Reading a minibinder interface on a Zhihengliuella protease

An arginine, long and positively charged, sits right beside a leucine on a helical face of this target, a Zn-dependent protease from Zhihengliuella (possibly just one domain of it). The binder is a 91-residue minibinder. Every structure and effect described here is a model's prediction, plausible but untested by experiment.

Target sequence: MAGIKRDPESLLPVIVDEAQADALVAGDDPCDAVVVHIAREQYREAAELVAETRLADPQNIRMRMLDTDLQRAMGKADAAISRLRALLEEFKGSSHEPMLNQYLGILYYSVGDLTGAEHRFQRALDLHTAAGSTPRRAELARRSLEAVHRRASLVR

Starting binder sequence: MDFEKLPGMSVDEIVKEIRKENKQNEYINELDDKSLRDALEQLKKLSSNFSPEKKAEVFRKFLKLLIVFSYFGNDEEVVKEALRSLVEEVK

The predicted pose of the binder on its target:
Amino acid sequence: MAGIKRDPESLLPVIVDEAQADALVAGDDPCDAVVVHIAREQYREAAELVAETRLADPQNIRMRMLDTDLQRAMGKADAAISRLRALLEEFKGSSHEPMLNQYLGILYYSVGDLTGAEHRFQRALDLHTAAGSTPRRAELARRSLEAVHRRASLVR
Amino acid sequence: MDFEKLPGMSVDEIVKEIRKENKQNEYINELDDKSLRDALEQLKKLSSNFSPEKKAEVFRKFLKLLIVFSYFGNDEEVVKEALRSLVEEVK
Repeated sequence: MAGIKRDPESLLPVIVDEAQADALVAGDDPCDAVVVHIAREQYREAAELVAETRLADPQNIRMRMLDTDLQRAMGKADAAISRLRALLEEFKGSSHEPMLNQYLGILYYSVGDLTGAEHRFQRALDLHTAAGSTPRRAELARRSLEAVHRRASLVR
Repeated sequence: MDFEKLPGMSVDEIVKEIRKENKQNEYINELDDKSLRDALEQLKKLSSNFSPEKKAEVFRKFLKLLIVFSYFGNDEEVVKEALRSLVEEVK
């Protein structure tokens, strides 16, 4: 996403170009707008887009996942984890499984569960490898594992 | 969901339709039946003179409102005031 980068320590999206972030909000993909709103701590705006999209398009898997990220950002990490685990089970065996494992890993990482995070990121990477995904699609899983290992070594 | 059909249905039928069409939506599934029925009764009264298009619009916005308010844990009085404001906005 133009104007958005994953912070290498938090693994969360950060805005690196405000004009490009504004263009995402003004664009035609409500999921991109929600990512920006969460990064800006504009939770009311995010919640409105999540609710609207899910009522109009209940099968929008990316928006259902972003709903759990909004819950995490609002301090409801336990609920976010529970709901994302249920979503992963619903789509087990589908082409969505790598993304759902990746984001579940980020949730565990955000609450300091490095063992849970590592397991989820490794699963995402294994699924990408088995599917023959491009190196770019697997890159977030690799970098996430690196972040887990750095953070785990600091705790020692 | 077909919001054009909801205003013509009984409250019992509307609740069943909402539950049927939104089985995967946790916020709707967690709504208390009594509170949902009471809000729908009031919504129907407040919008009784609306055109069919505006009735559908107010029902769609009502469901969005309930979900958004669930994110913030707003109490019943805040929801009631928001419902009244919603109806005035659509009017």

At the start, the binder's third helix lies across the target's helices, while a binder loop around position 26 meets target R54 and R83. All substitutions are in the binder, and each design is built on and compared with the reference, meaning the best design so far.

Carrying N to T at position 25, Y to F at 27, K to L at 64 and Y to T at 71, the binder is predicted to bind far less readily. The model cannot place it reliably. Both tyrosines were hydrogen bonding to target D67, and binder Y71 also lay against target A47, L70 and M74. Threonine is probably too short to do that, though four changes share the blame.

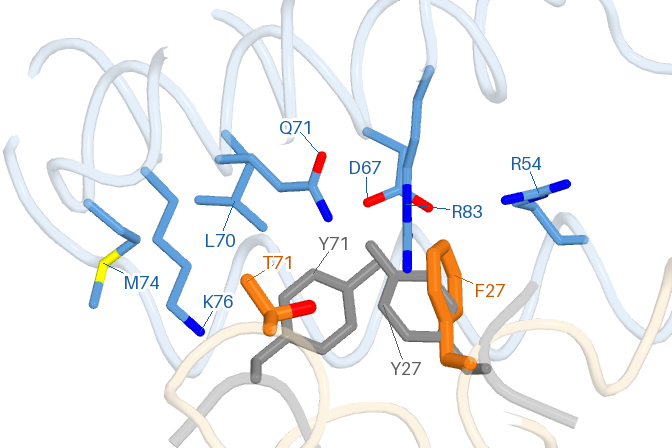
Y to T at 71 and Y to F at 27 near target D67, L70, M74 and R83, with old side chains gray, new ones orange and target residues blue. The close-ups each come from a single predicted structure, whose polar contacts are dashed; the text follows the consensus of the predictions, so the two can differ.

The variant with E to K at position 26 and I to F at 67 loses much of its predicted affinity. Binder E26 formed a salt bridge with target R54, and lysine puts a positive charge near that arginine instead. On the third helix, phenylalanine keeps isoleucine's contact with target A51 but loses L55. Either change could hurt.

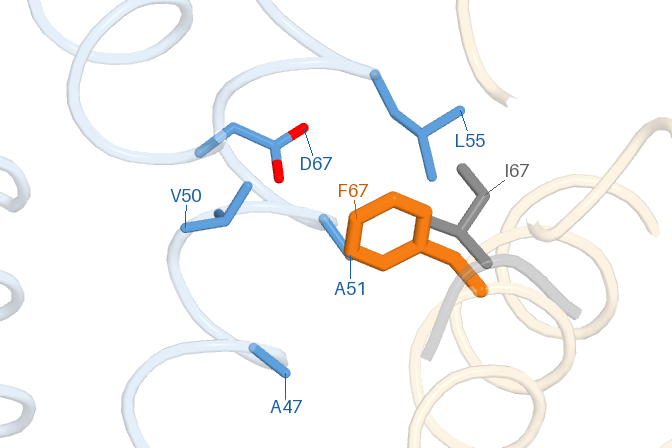
I to F at 67, with target V50, A51 and L55.

Swapped into the reference, D to N at position 2 and Y to T at 27 boost predicted binding. Position 2 makes no lasting contact. Threonine gives up tyrosine's hydrogen bonds to target D67, Q71 and R83 and rests on R54. The backbones of binder N25 and E26 now hydrogen bond to that arginine, and E26 no longer crowds the like-charged target D67. The smaller residue may let the loop settle better. Both substitutions enter the reference.

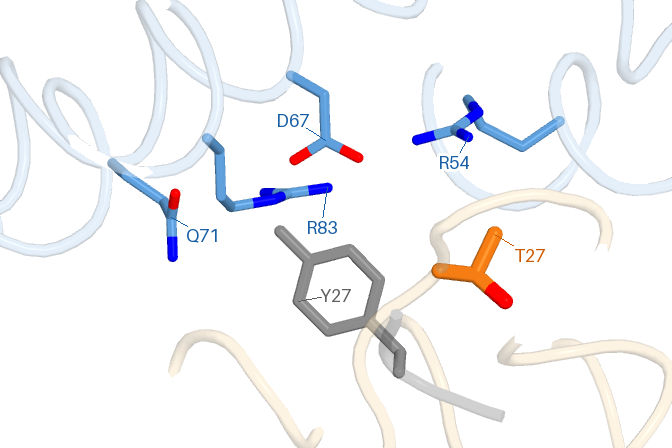
Y to T at 27, with target R54, D67, Q71 and R83.

Modeled next are N to L at position 22 and F to L at 72, which appear to impair binding. Position 22 stays off the target. Leucine at 72 still reaches target Y43, R44 and M74 but misses A47, so it may fill this patch less well than the ring. The new backbone bonds to target R54 also go.

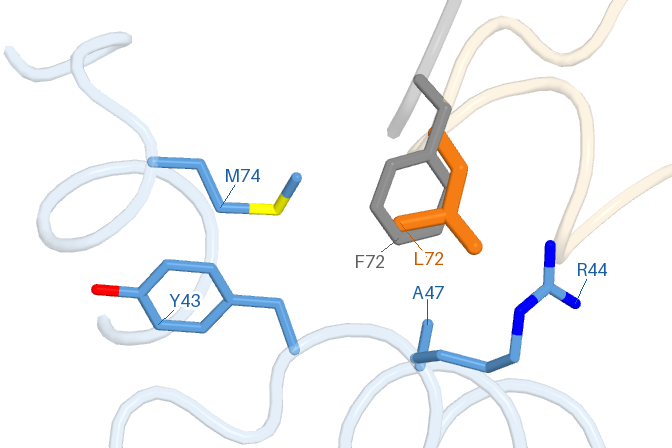
F to L at 72, with target Y43, R44, A47 and M74.

K to N at position 64 and F to N at 72 render the binder much less potent in the prediction. Lysine's salt bridges to target E48 and E52 give way to a hydrogen bond with the E48 backbone. At 72, the small, polar asparagine only grazes target M74, abandoning most of the surface phenylalanine covered.

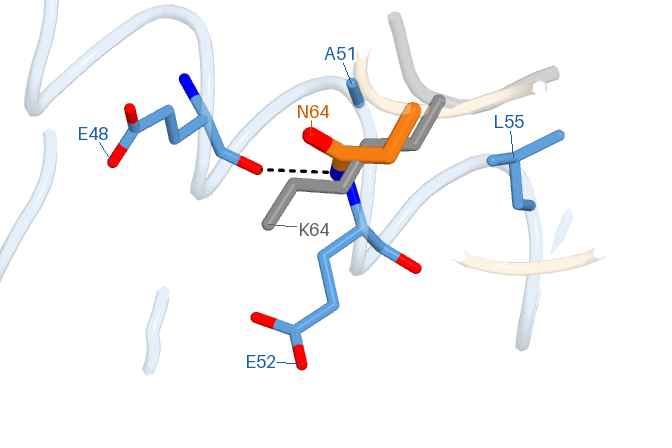
K to N at 64, with target E48, A51, E52 and L55.

Following E to A at position 26, K to Y at 64, Y to H at 71 and F to I at 72, this design is expected to bind less tightly. Alanine forfeits salt bridges to target R54, R64 and R83, and tyrosine at 64 trades its own for packing. Histidine keeps the hydrogen bond to target D67 but loses M74 and K76, while isoleucine loses target Y43 and A47. No single loss can be picked out as the cause.

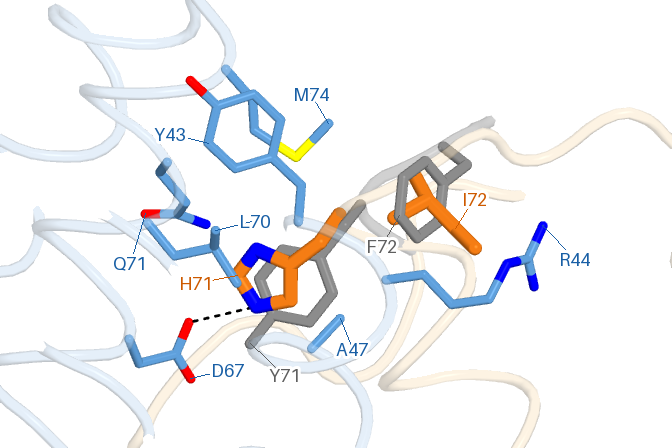
Y to H at 71 and F to I at 72, with target Y43, A47, D67 and M74.

With E to L at position 26 and Y to V at 71, the binder is computed to bind much less readily. No dependable bound structure emerges. Leucine cannot pair with the target arginines, and valine has neither tyrosine's reach nor a hydroxyl for target D67, so two likely anchors go at once.

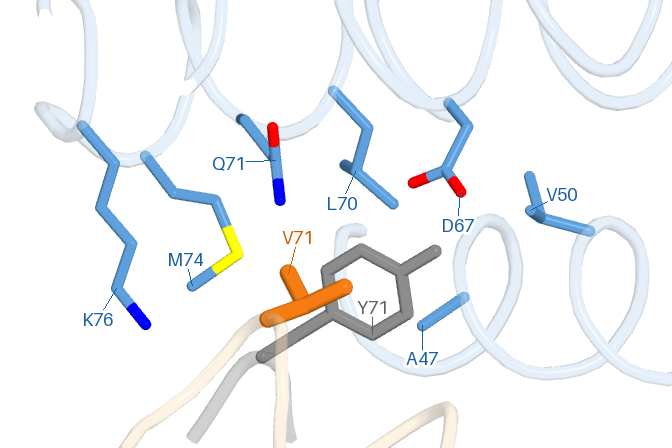
Y to V at 71, with target A47, D67, L70 and M74.

The N to A at position 25, V to A at 68 variant suffers a large drop in modeled affinity. Again the placement is uncertain. Binder N25 bonded to target R54 through its backbone, which alanine retains, and touched target P58. Binder V68 sat against target A47 and E48, so trimming it may leave a gap, though that substitution is not tested alone.

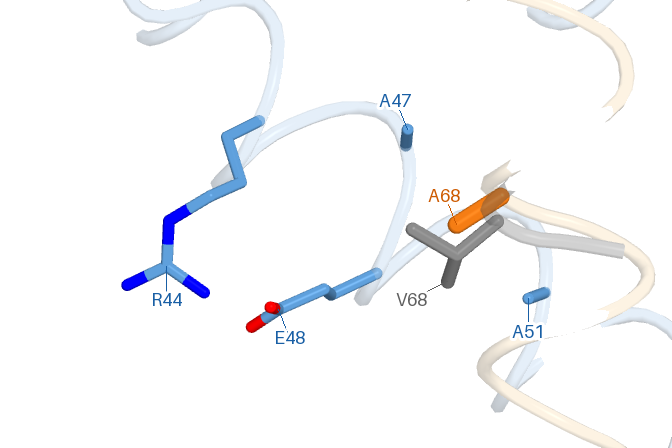
V to A at 68, with target R44, A47, E48 and A51.

Put into the reference together, N to L at position 22, D to E at 32, E to A at 41 and R to Y at 60 improve predicted binding. Only position 60 is in steady contact, exchanging a salt bridge with target E52 for packing against L55. Binder E21 also closes onto that leucine. Covering its greasy side chain plausibly helps, although the other substitutions could contribute indirectly. All four carry forward.

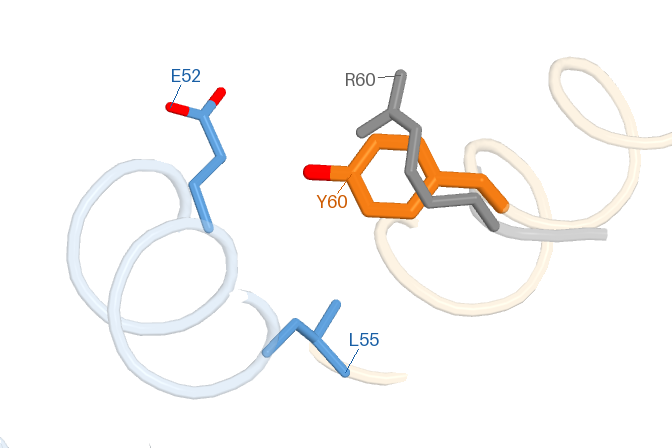
R to Y at 60, with target E52 and L55.

Here the model has E to I at position 26 and L to W at 65, and binding appears to weaken. Isoleucine loses the salt bridges to target R54 and R83 and merely brushes R83. Leucine at 65 hardly reached target R44, and tryptophan finds no stable contact. The missing charge is the likelier cause.

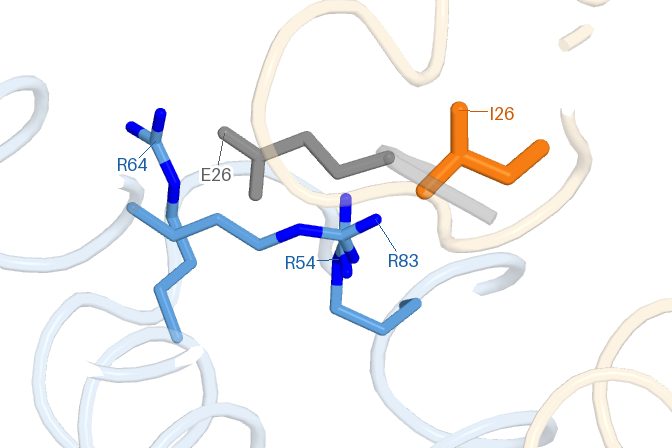
E to I at 26, with target R54, R64 and R83.

Q to M at position 24, I to W at 28, Y to F at 60 and K to Q at 64 make for a far weaker predicted binder. Positions 24 and 28 lose what little contact they had. Phenylalanine spreads over target E52, L55 and A56, but glutamine gives up L55 and the E52 salt bridge. Binder N25 and E26 also lose their bonds to target R54, which may outweigh the added packing.

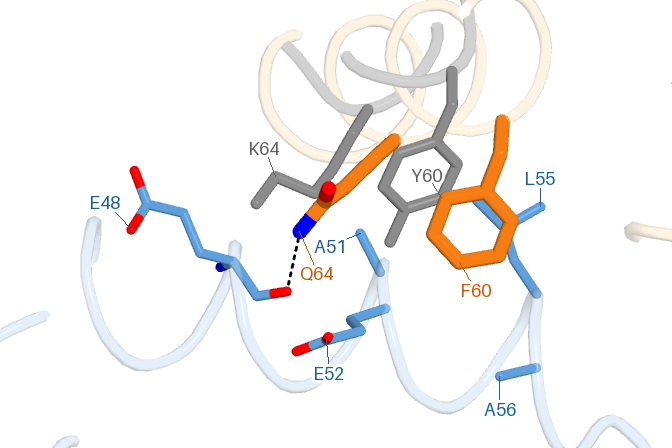
K to Q at 64 and Y to F at 60, with target E48, E52, L55 and A56.

After Y to N at position 60 and F to Q at 69, the binder should, by the model, hold on far less tightly. The rings lay against target L55 and R44 respectively, and their polar replacements scarcely touch them. Binder N25 and E26 again lose their bonds to target R54, so the damage may extend beyond the substituted sites.

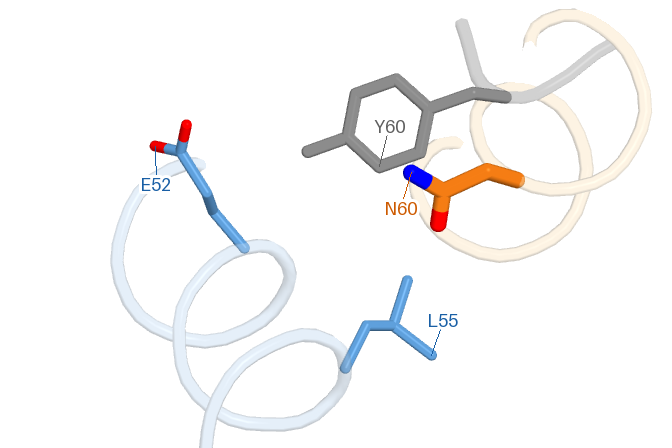
Y to N at 60, with target E52 and L55.

Given E to Y at position 21, E to N at 26, K to M at 64 and F to K at 69, the design is predicted to bind far less readily. Tyrosine keeps target L55, and methionine packs against target A51, E52 and L55. The charges look more suspect: asparagine loses both arginine salt bridges, and lysine at 69 sits near the positive target R44.

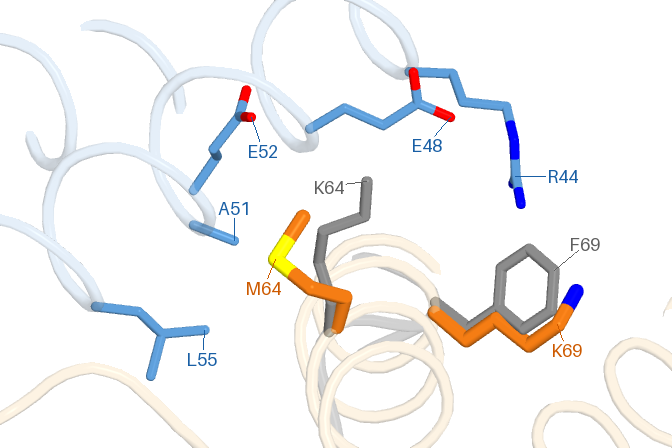
K to M at 64 and F to K at 69, with target R44, A51, E52 and L55.

The variant with Q to I at position 24 and F to Y at 72 loses computed affinity. Isoleucine gains packing on target R54 and R64, but binder N25 and E26 lose their bonds to R54. Tyrosine hydrogen bonds to the target R44 backbone and keeps M74, yet no longer packs against Y43 or R44. The new contacts seem not to repay the old.

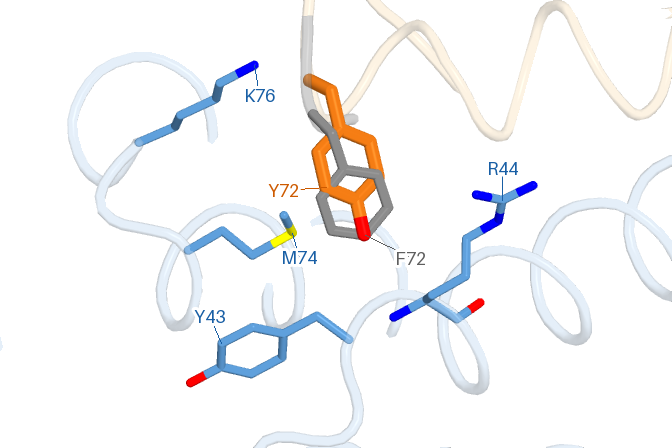
F to Y at 72, with target Y43, R44 and M74.

Introduced into the reference, E to V at position 26 and F to V at 72 sharply impair modeled binding. Valine at 26 touches target R83 but forms no salt bridges. Valine at 72 loses target Y43 and only skims R44 and M74, suggesting that hydrophobicity without size is not enough there.

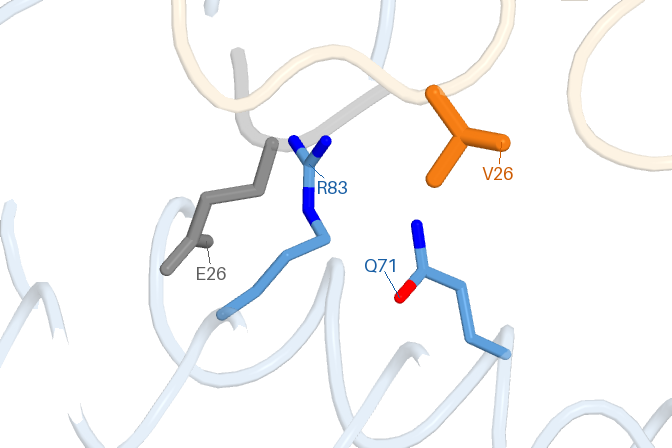
E to V at 26, with target Q71 and R83 and the old binder laid onto the new pose.

What is modeled in this case is K to I at position 64 with F to M at 69, and it appears to enhance binding. Isoleucine drops the E52 salt bridge, keeps packing on target E52 and L55, and adds A51. Methionine only grazes target R44, and binder Y60 leaves L55. Nonpolar packing at 64 may be the benefit, but that is uncertain: methionine made the same contacts in a much weaker design, albeit one that also disrupted charges elsewhere. Both substitutions are kept.

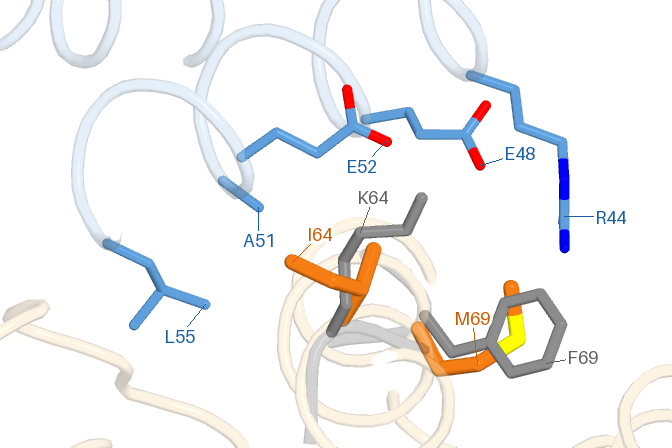
K to I at 64 and F to M at 69, with target R44, A51, E52 and L55.

That design is the overall best, with a confidently modeled interface and far better predicted binding than the start. It carries N2, L22, T27, E32, A41, Y60, I64 and M69.

Final binder sequence: MNFEKLPGMSVDEIVKEIRKELKQNETINELEDKSLRDALAQLKKLSSNFSPEKKAEVFYKFLILLIVMSYFGNDEEVVKEALRSLVEEVK

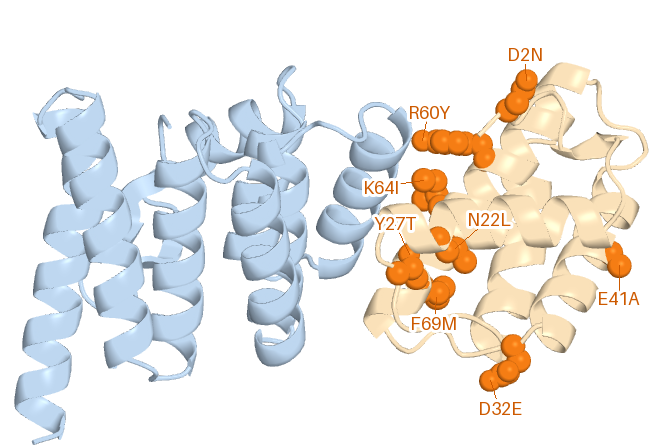
The final complex, with the target pale blue, the binder pale orange and side chains that differ from the start as orange spheres.

The predictions favor a mostly nonpolar third helix, with binder L63, I64 and I67 covering target L55 and its surroundings, and V68 against target R44, A47 and E48. They favor tyrosine at 71, packing on target A47, L70 and M74 while hydrogen bonding to D67, and phenylalanine at 72 against target Y43, R44 and M74. In the loop, they favor glutamate at 26 between target R54 and R83, a small residue at 27, and the binder N25 backbone bonded to R54.

Since substitutions always came in groups, the cautions rest on patterns. Every design that replaces binder E26, Y71 or F72 is predicted to bind worse. The predictions also argue against shrinking binder V68, putting polar amides at 60, 64 or 69, and placing lysine near the target's arginines.